# Side-chain variation in a nanobody directed at the hydrolase CMJ57_05685

A surface built mostly from loops, with carboxylates lying beside aromatic rings and exposed backbone, poses a mixed chemical problem: a binder must cover the nonpolar patches while replacing the hydrogen bonds that polar groups lose with their water. The target here, the UPF0173 metal-dependent hydrolase CMJ57_05685 from Planctomycetota, presents such a site to a 124-residue nanobody. All structures and effects on binding are a prediction model's estimates, presumably sensible but never measured.

Target sequence: MPLKITYHGHSTFLLDDGTHRLLLDPFHDDNPSCTTPAEAIQCTHILVSHGHEDHMADAANIALRCKATVFATHEITTYLGEQGVTDLEPGNTGGCIQAPFGSIDFTPALHSSSFQGRYMGDPLGAVITMGGHRTYFAGDTALFSDMKLIKTLYRPDIAILPIGDRFTMGPKHAAMAAEWISPRLVIPCHYNTWDPIRVDHQLFNPAGIETRFLEPGQTLETESIS

Starting nanobody: EVQLVESGGGVVQPGGSLRLSCAASGFDIELYDMYWYRQAAGIERELIASIFMSNFTRYVDSVKGRFTISRDNSENTMYLQMNSLRAEDTGLYYCAAEPRGAAAAASRGDLLYWGQGTLVTVSS

Co-folded model of the target and the binder:
Amino acid sequence: MPLKITYHGHSTFLLDDGTHRLLLDPFHDDNPSCTTPAEAIQCTHILVSHGHEDHMADAANIALRCKATVFATHEITTYLGEQGVTDLEPGNTGGCIQAPFGSIDFTPALHSSSFQGRYMGDPLGAVITMGGHRTYFAGDTALFSDMKLIKTLYRPDIAILPIGDRFTMGPKHAAMAAEWISPRLVIPCHYNTWDPIRVDHQLFNPAGIETRFLEPGQTLETESIS
Amino acid sequence: EVQLVESGGGVVQPGGSLRLSCAASGFDIELYDMYWYRQAAGIERELIASIFMSNFTRYVDSVKGRFTISRDNSENTMYLQMNSLRAEDTGLYYCAAEPRGAAAAASRGDLLYWGQGTLVTVSS
């Protein structure tokens, strides 16, 4: 089955393989780039890369309503459990969790992870095996040399990279990351949501890699990628 | 260097109002998640209000509807407007700032920068 990738603005994505729906970093109702309210989302699984409000704000309410399984660090899953979420799959950097849609391999990210002063574990990226693709969702991260291991270990064909600068890679550093990882397709995210992360996205131009700048609400179908 | 200096505390009667200020230096408050905490005698500090980099705000139930957190990025100052004050609001009020990104990861062990506090006394 082809993979459908829907962008909801900032870093929120929905991956759909026809049977399972994996929501990445749920941030809907308070997301100025998002036009889809949290209550309209249907998903079977959620992945939270780190505990900042703009990546986790709608994780609990969506998980409760959808009875979704949540993948995240121990600290984030503990917090969500306090909010009443019951289907929790804690993991950590370097580990892999098997799932009905495939798997999630947690990767390093060079960032921070906290919520209202509470430590939320290490920030994570992930390689998601789903719908016949290996999608690298970097989460929020600086450029760091061990990103070269993402190619060596996982060979993702799709990468989702932050380009908003200031708190993460900017466009030029993210282009270097994309070239190191060498996916077939790269989707930039985490930019222009607010003034502090406003960038000229045209500076993101990784050599030899198809780039897709998605609009919020837009769905990309991967059926023709071979 | 990061500094946070609170002001505006004082003695007020129940039902009164105060406006606390948190003047920041060494960083731009628009790039940080900012918080107000309070500490009553013999009790741990409690978070009472948050203003995120997105300008979204959150409050604990005990102050919701009575307190308003805000910030003025041009003055690099965060505020707490406190209305309908009660005796149980008495305490030492602290502002706090939470950095993001790779620099915050390098500072592991201290998640927040703190001010020194300003005392609010609500006396009947």

Residues are numbered sequentially along each chain, without an antibody scheme. In the starting model, the nanobody's Tyr35, Tyr37, Leu47, Ser50 and Phe52 surround target Gln116. CDR2 faces target Asp30, Glu53 and Trp194, while CDR3 follows the target loop from Ser112 to Tyr119. Each trial makes one or more swaps in the incumbent, the best nanobody so far, and is judged against it.

(1) E98D+P99L+A105Y is predicted to be strongly deleterious. In the incumbent's CDR3, Glu98 hydrogen-bonds to target Ser114 and the backbone of target Gly117, whereas Pro99 and Ala105 only graze the surface around target Ser112. The variant cannot be placed reliably on the target. A shorter aspartate may fail to reach its partners, but the lost proline or added tyrosine could equally disturb the loop.

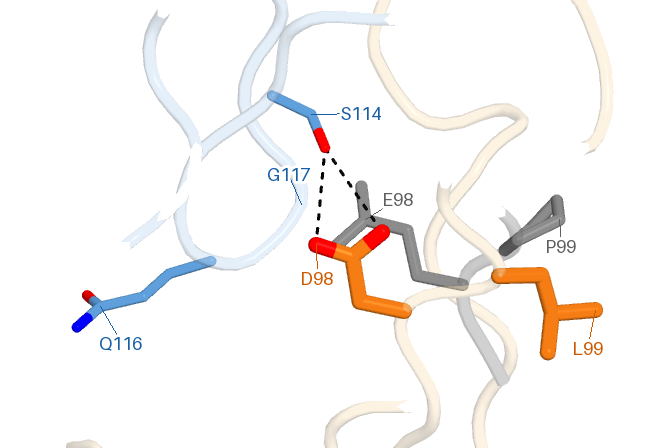
E98D and P99L near target Ser114, Gln116 and Gly117, with old side chains in gray, new ones in orange and target residues in blue. Here and below, any dashes link polar atoms that lie close in one sampled model; some don't hold up in repeat predictions, and the text doesn't count them.

(2) With L31D+S50D+A102Y, predicted affinity falls sharply. Leu31 of CDR1 normally rests against target Arg166, Phe167 and Pro196, Ser50 of CDR2 hydrogen-bonds to target Gln116, and Ala102 of CDR3 brushes target Leu110 and His111. No convincing complex is obtained. The cost of partly burying two new carboxylates is a plausible cause, although it cannot be separated from the tyrosine's bulk.

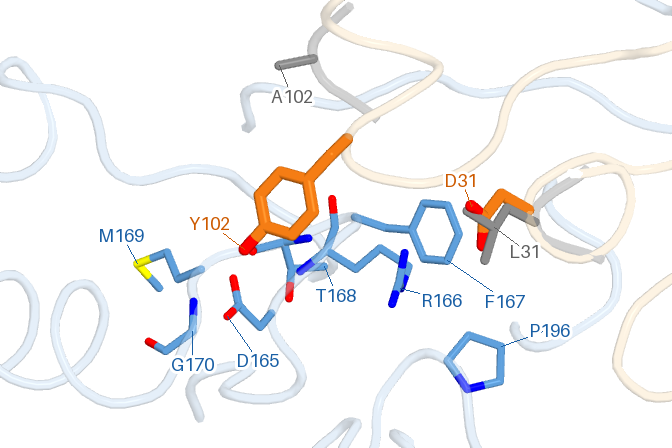
L31D and A102Y laid onto the earlier design's pose, with target residues including Arg166, Phe167 and Pro196.

(3) F56R+G101T is favored by the calculation and gives a new incumbent. Phe56 of CDR2 simply lies against target Asp30. Arginine keeps that contact, forms salt bridges with target Asp30, Glu53 and Asp58, and hydrogen-bonds to the backbone of target Ala57, so charge complementarity is a likely contributor. Thr101 in CDR3 retains glycine's backbone hydrogen bond to target Ser112. Elsewhere, binder Ser54 gains contact with target Phe27 and a hydrogen bond to target Glu53, and binder Arg58 bonds to target Tyr79. This trial alone cannot divide the credit between the swaps.

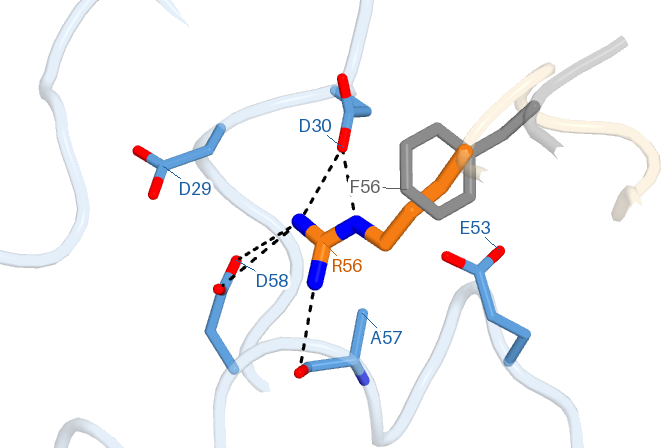
F56R among target Asp29, Asp30, Glu53, Ala57 and Asp58.

(4) The calculation strongly disfavors F52H+L111Y. The incumbent's Phe52, in CDR2, sits against target Glu53, Phe115 and Gln116, while Leu111 of CDR3 lightly touches target Ser114, Gly117 and Tyr119. The variant has no dependable binding geometry. A smaller, more polar histidine may fill the phenyl ring's place poorly, though the tyrosine could also interfere.

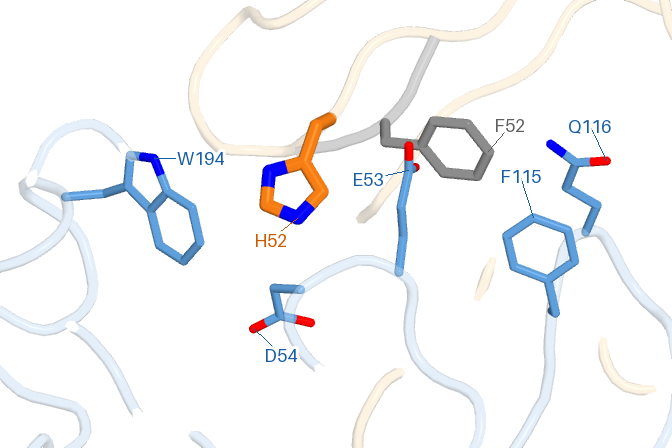
F52H with target Glu53, Asp54, Phe115, Gln116 and Trp194.

(5) Predicted affinity rises with R58M+A106P+L112N, and all three swaps are carried forward. In CDR2, Arg58 had bonded to target Tyr79 and leaned on target Phe115; methionine only skims these and target Gln116. In CDR3, position 106 makes no steady contact before or after, and Asn112 meets target Gly117 more loosely than leucine did. Binder Arg56 also loses its salt bridge to target Asp58, and binder Thr101 its bond to target Ser112. The contacts do not explain the gain.

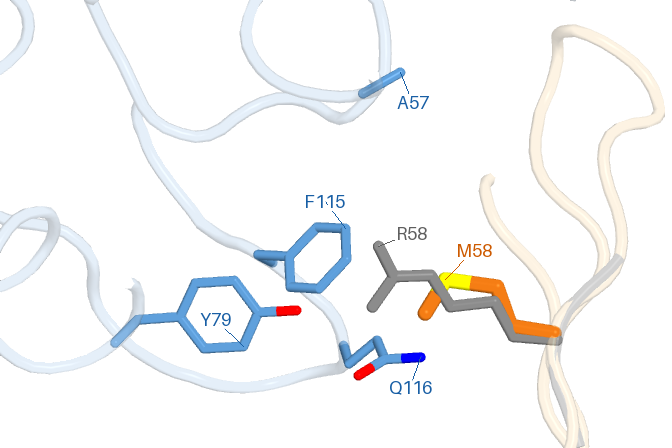
R58M beside target Ala57, Tyr79, Phe115 and Gln116.

(6) M53F+R56F+R100A brings a large fall in predicted affinity. In the incumbent, Met53 of CDR2 contacts target Phe167, Arg56 pairs with target Asp30 and Glu53, and Arg100 of CDR3 pairs with target Asp54 while lying against target His52 and Phe167. The model finds no secure placement for the variant. Removing two cations from an acidic site is probably costly, and a rigid ring at position 53 may add to the penalty.

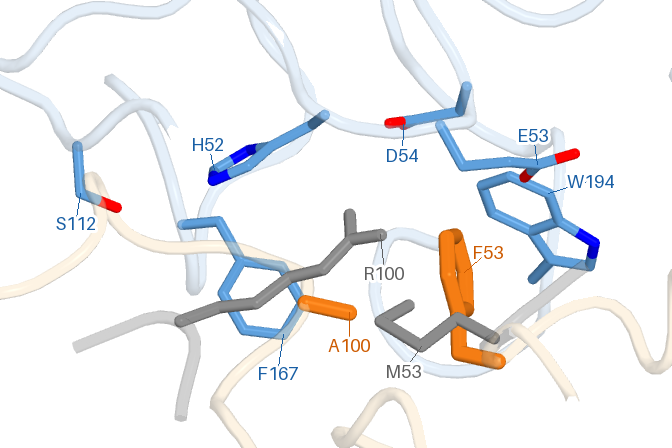
R100A and M53F laid onto the earlier design's pose, with target residues including His52, Asp54, Phe167 and Trp194.

(7) N112L is predicted to be beneficial and joins the incumbent. The restored leucine settles against target Gly117, which asparagine hardly reached. Binder Thr101 regains its backbone bond to target Ser112, while binder Arg56 loses its bond to target Ala57. Glycine leaves the main chain accessible, and a nonpolar side chain may cover it more effectively. By inference, the gain in trial 5 comes from R58M, A106P or both.

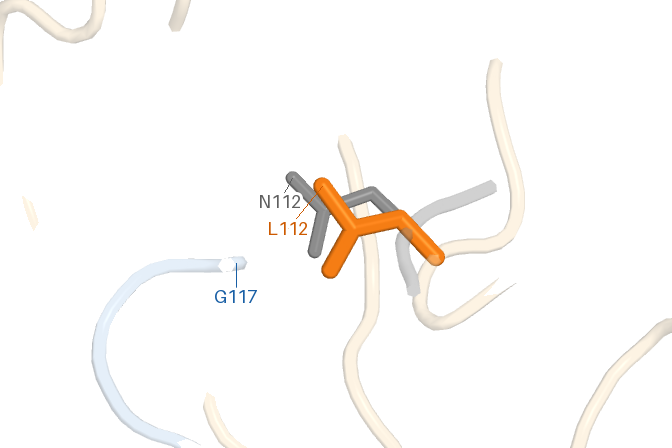
N112L next to target Gly117.

(8) Y35E is predicted to be roughly neutral, so tyrosine stays. Tyr35 of CDR1 lies against target Gln116 and hydrogen-bonds to its backbone; glutamate keeps only the packing. Binder Glu98 gains a bond to the backbone of target Phe115 and contact with target Gln116, while binder Ser54 leaves target Phe27. These small rearrangements may offset one another.

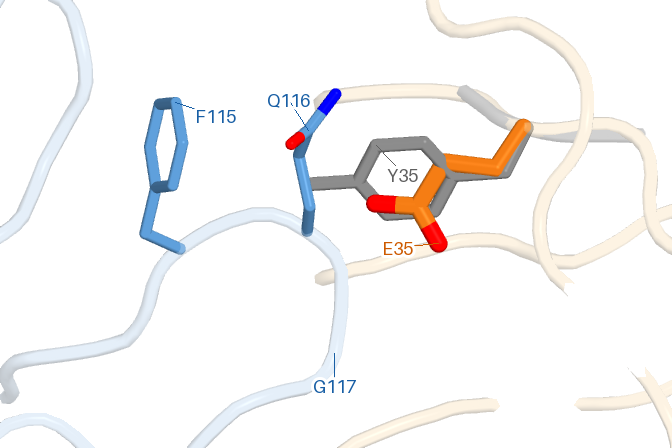
Y35E alongside target Phe115, Gln116 and Gly117.

(9) F52I+E98N is heavily disfavored by the calculation. The swaps remove the ring that meets target Glu53, Phe115 and Gln116, and the carboxylate that bonds to target Ser114 and Gly117. No trustworthy complex remains to inspect. Isoleucine lacks a flat face, and asparagine is shorter than glutamate and uncharged, so either could weaken the hold on this loop.

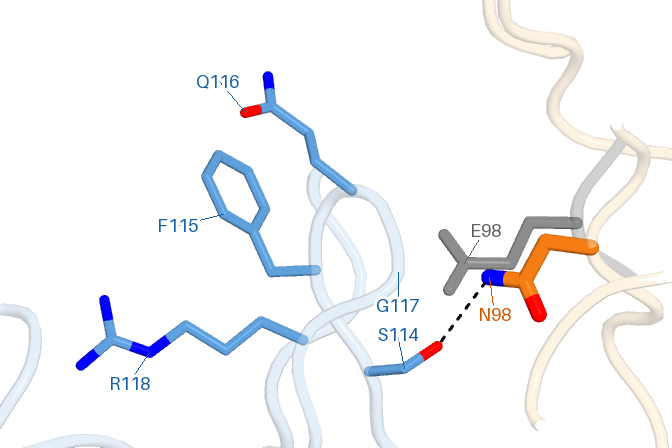
E98N and the target segment from Ser114 to Arg118.

(10) For Y35W+R100I, predicted affinity falls steeply. The incumbent's Tyr35 engages target Gln116, and its Arg100 combines the salt bridge to target Asp54 with packing and backbone bonds to target His111 and Ser112. The variant's position on the target is uncertain. Isoleucine cannot supply the charge, and tryptophan may crowd a position that accepts the smaller glutamate.

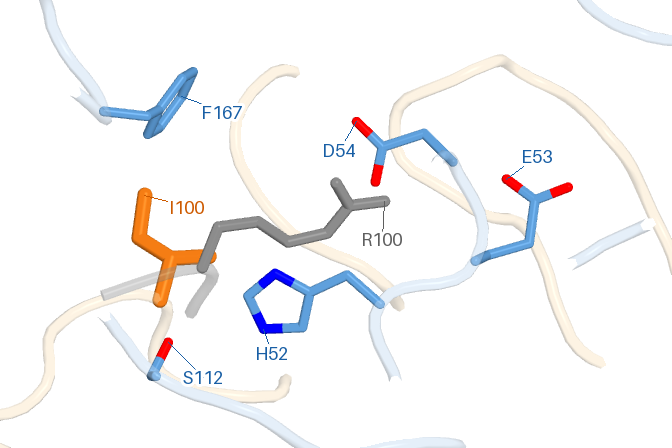
R100I with target His52, Glu53, Asp54, Ser112 and Phe167.

(11) R100A+T101G is predicted to be deleterious. Binder Ala100 loses the salt bridge to target Asp54 and the contact with target His52, and merely grazes target Phe167. Binder Gly101 lacks threonine's packing against that ring and its backbone bond to target Ser112. Trimming both side chains apparently leaves this region underfilled. The penalty is milder than in trials 6 and 10, suggesting that loss of arginine is not the whole explanation there.

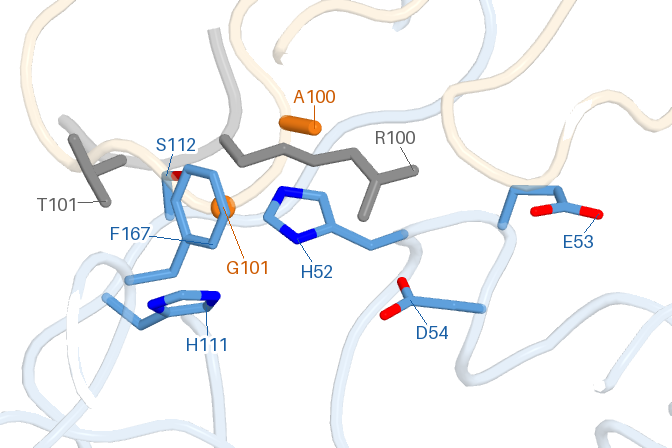
R100A and T101G near target His52, Asp54, His111, Ser112 and Phe167.

(12) The calculation disfavors F52N+A102N by a wide margin. Binder Phe52 again gives up its ring beside target Glu53, Phe115 and Gln116, whereas binder Ala102 has only glancing contacts with target His111 and Ser112 to lose. The variant adopts no reliable pose. Every replacement of Phe52 accompanies a large predicted loss, which points to the ring, although none is tested alone.

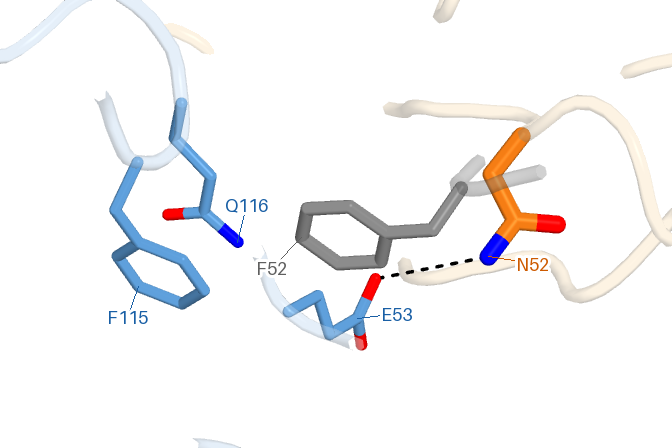
F52N beside target Glu53, Phe115 and Gln116.

(13) With R56F, predicted affinity falls. Phenylalanine still lies against target Asp30 and Glu53, but the salt bridge to Glu53 disappears. Because this swap is isolated and packing persists, it supports the inference that positive charge at binder position 56 contributes to the gain in trial 3.

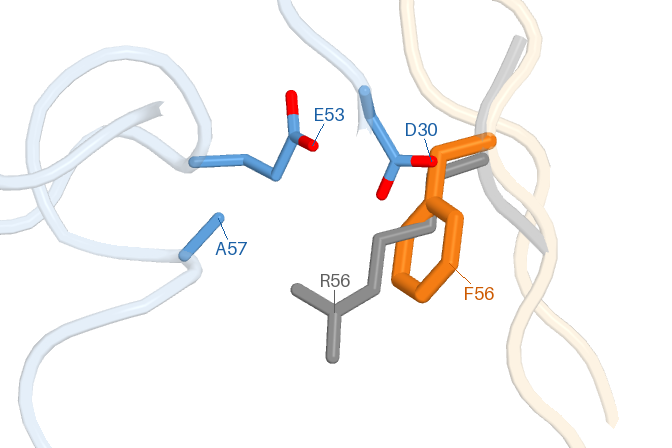
R56F with target Asp30, Glu53 and Ala57.

(14) L31I+S54D is predicted to be severely deleterious. Binder Ile31 retains leucine's contacts with target Arg166 and Phe167 but misses target Pro196. Ser54 of CDR2 had touched target Phe27 and hydrogen-bonded to target Glu53; aspartate instead meets target Trp194 and brings a negative charge close to that glutamate. Binder Thr101 also loses contact with target Phe167. Repulsion is a likely cause, possibly compounded by poorer packing.

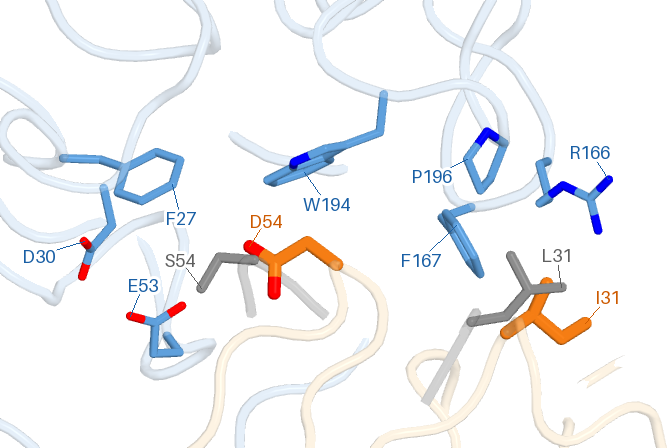
S54D and L31I with target residues including Phe27, Glu53, Phe167, Trp194 and Pro196.

The best design overall is the incumbent from trial 7, which differs from the start by F56R+R58M+G101T+A106P. The calculation favors it greatly over the starting nanobody and models its interface with confidence.

Final nanobody: EVQLVESGGGVVQPGGSLRLSCAASGFDIELYDMYWYRQAAGIERELIASIFMSNRTMYVDSVKGRFTISRDNSENTMYLQMNSLRAEDTGLYYCAAEPRTAAAAPSRGDLLYWGQGTLVTVSS

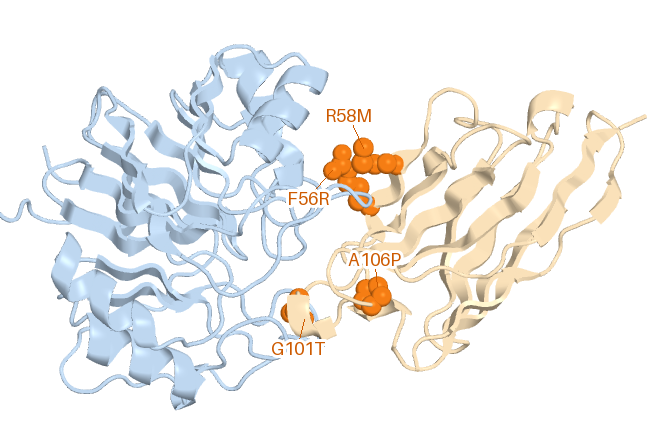
The final complex, with the target in pale blue, the nanobody in pale orange and side chains that differ from the start as orange spheres.

The predictions favor a binder that answers the target's acids with cations: Arg56 beside target Asp30 and Glu53 and, on less direct evidence, Arg100 beside target Asp54. Along the target loop from Ser112 to Tyr119, they favor nonpolar Leu112 and, judging from combined swaps, aromatic Phe52 and the long carboxylate of Glu98. Binder Tyr37 and Ser50 supply hydrogen bonds to target Gln116, while position 35 accepts tyrosine or glutamate. Binder Leu31, Met53 and Thr101 provide nonpolar surface around target Phe167, and Met58 with Pro106 is favored for reasons the contacts leave open. The predictions argue against an uncharged ring at 56 or asparagine at 112 and, more tentatively, against acids at 31, 50 or 54 and smaller side chains at 52, 98 or 100.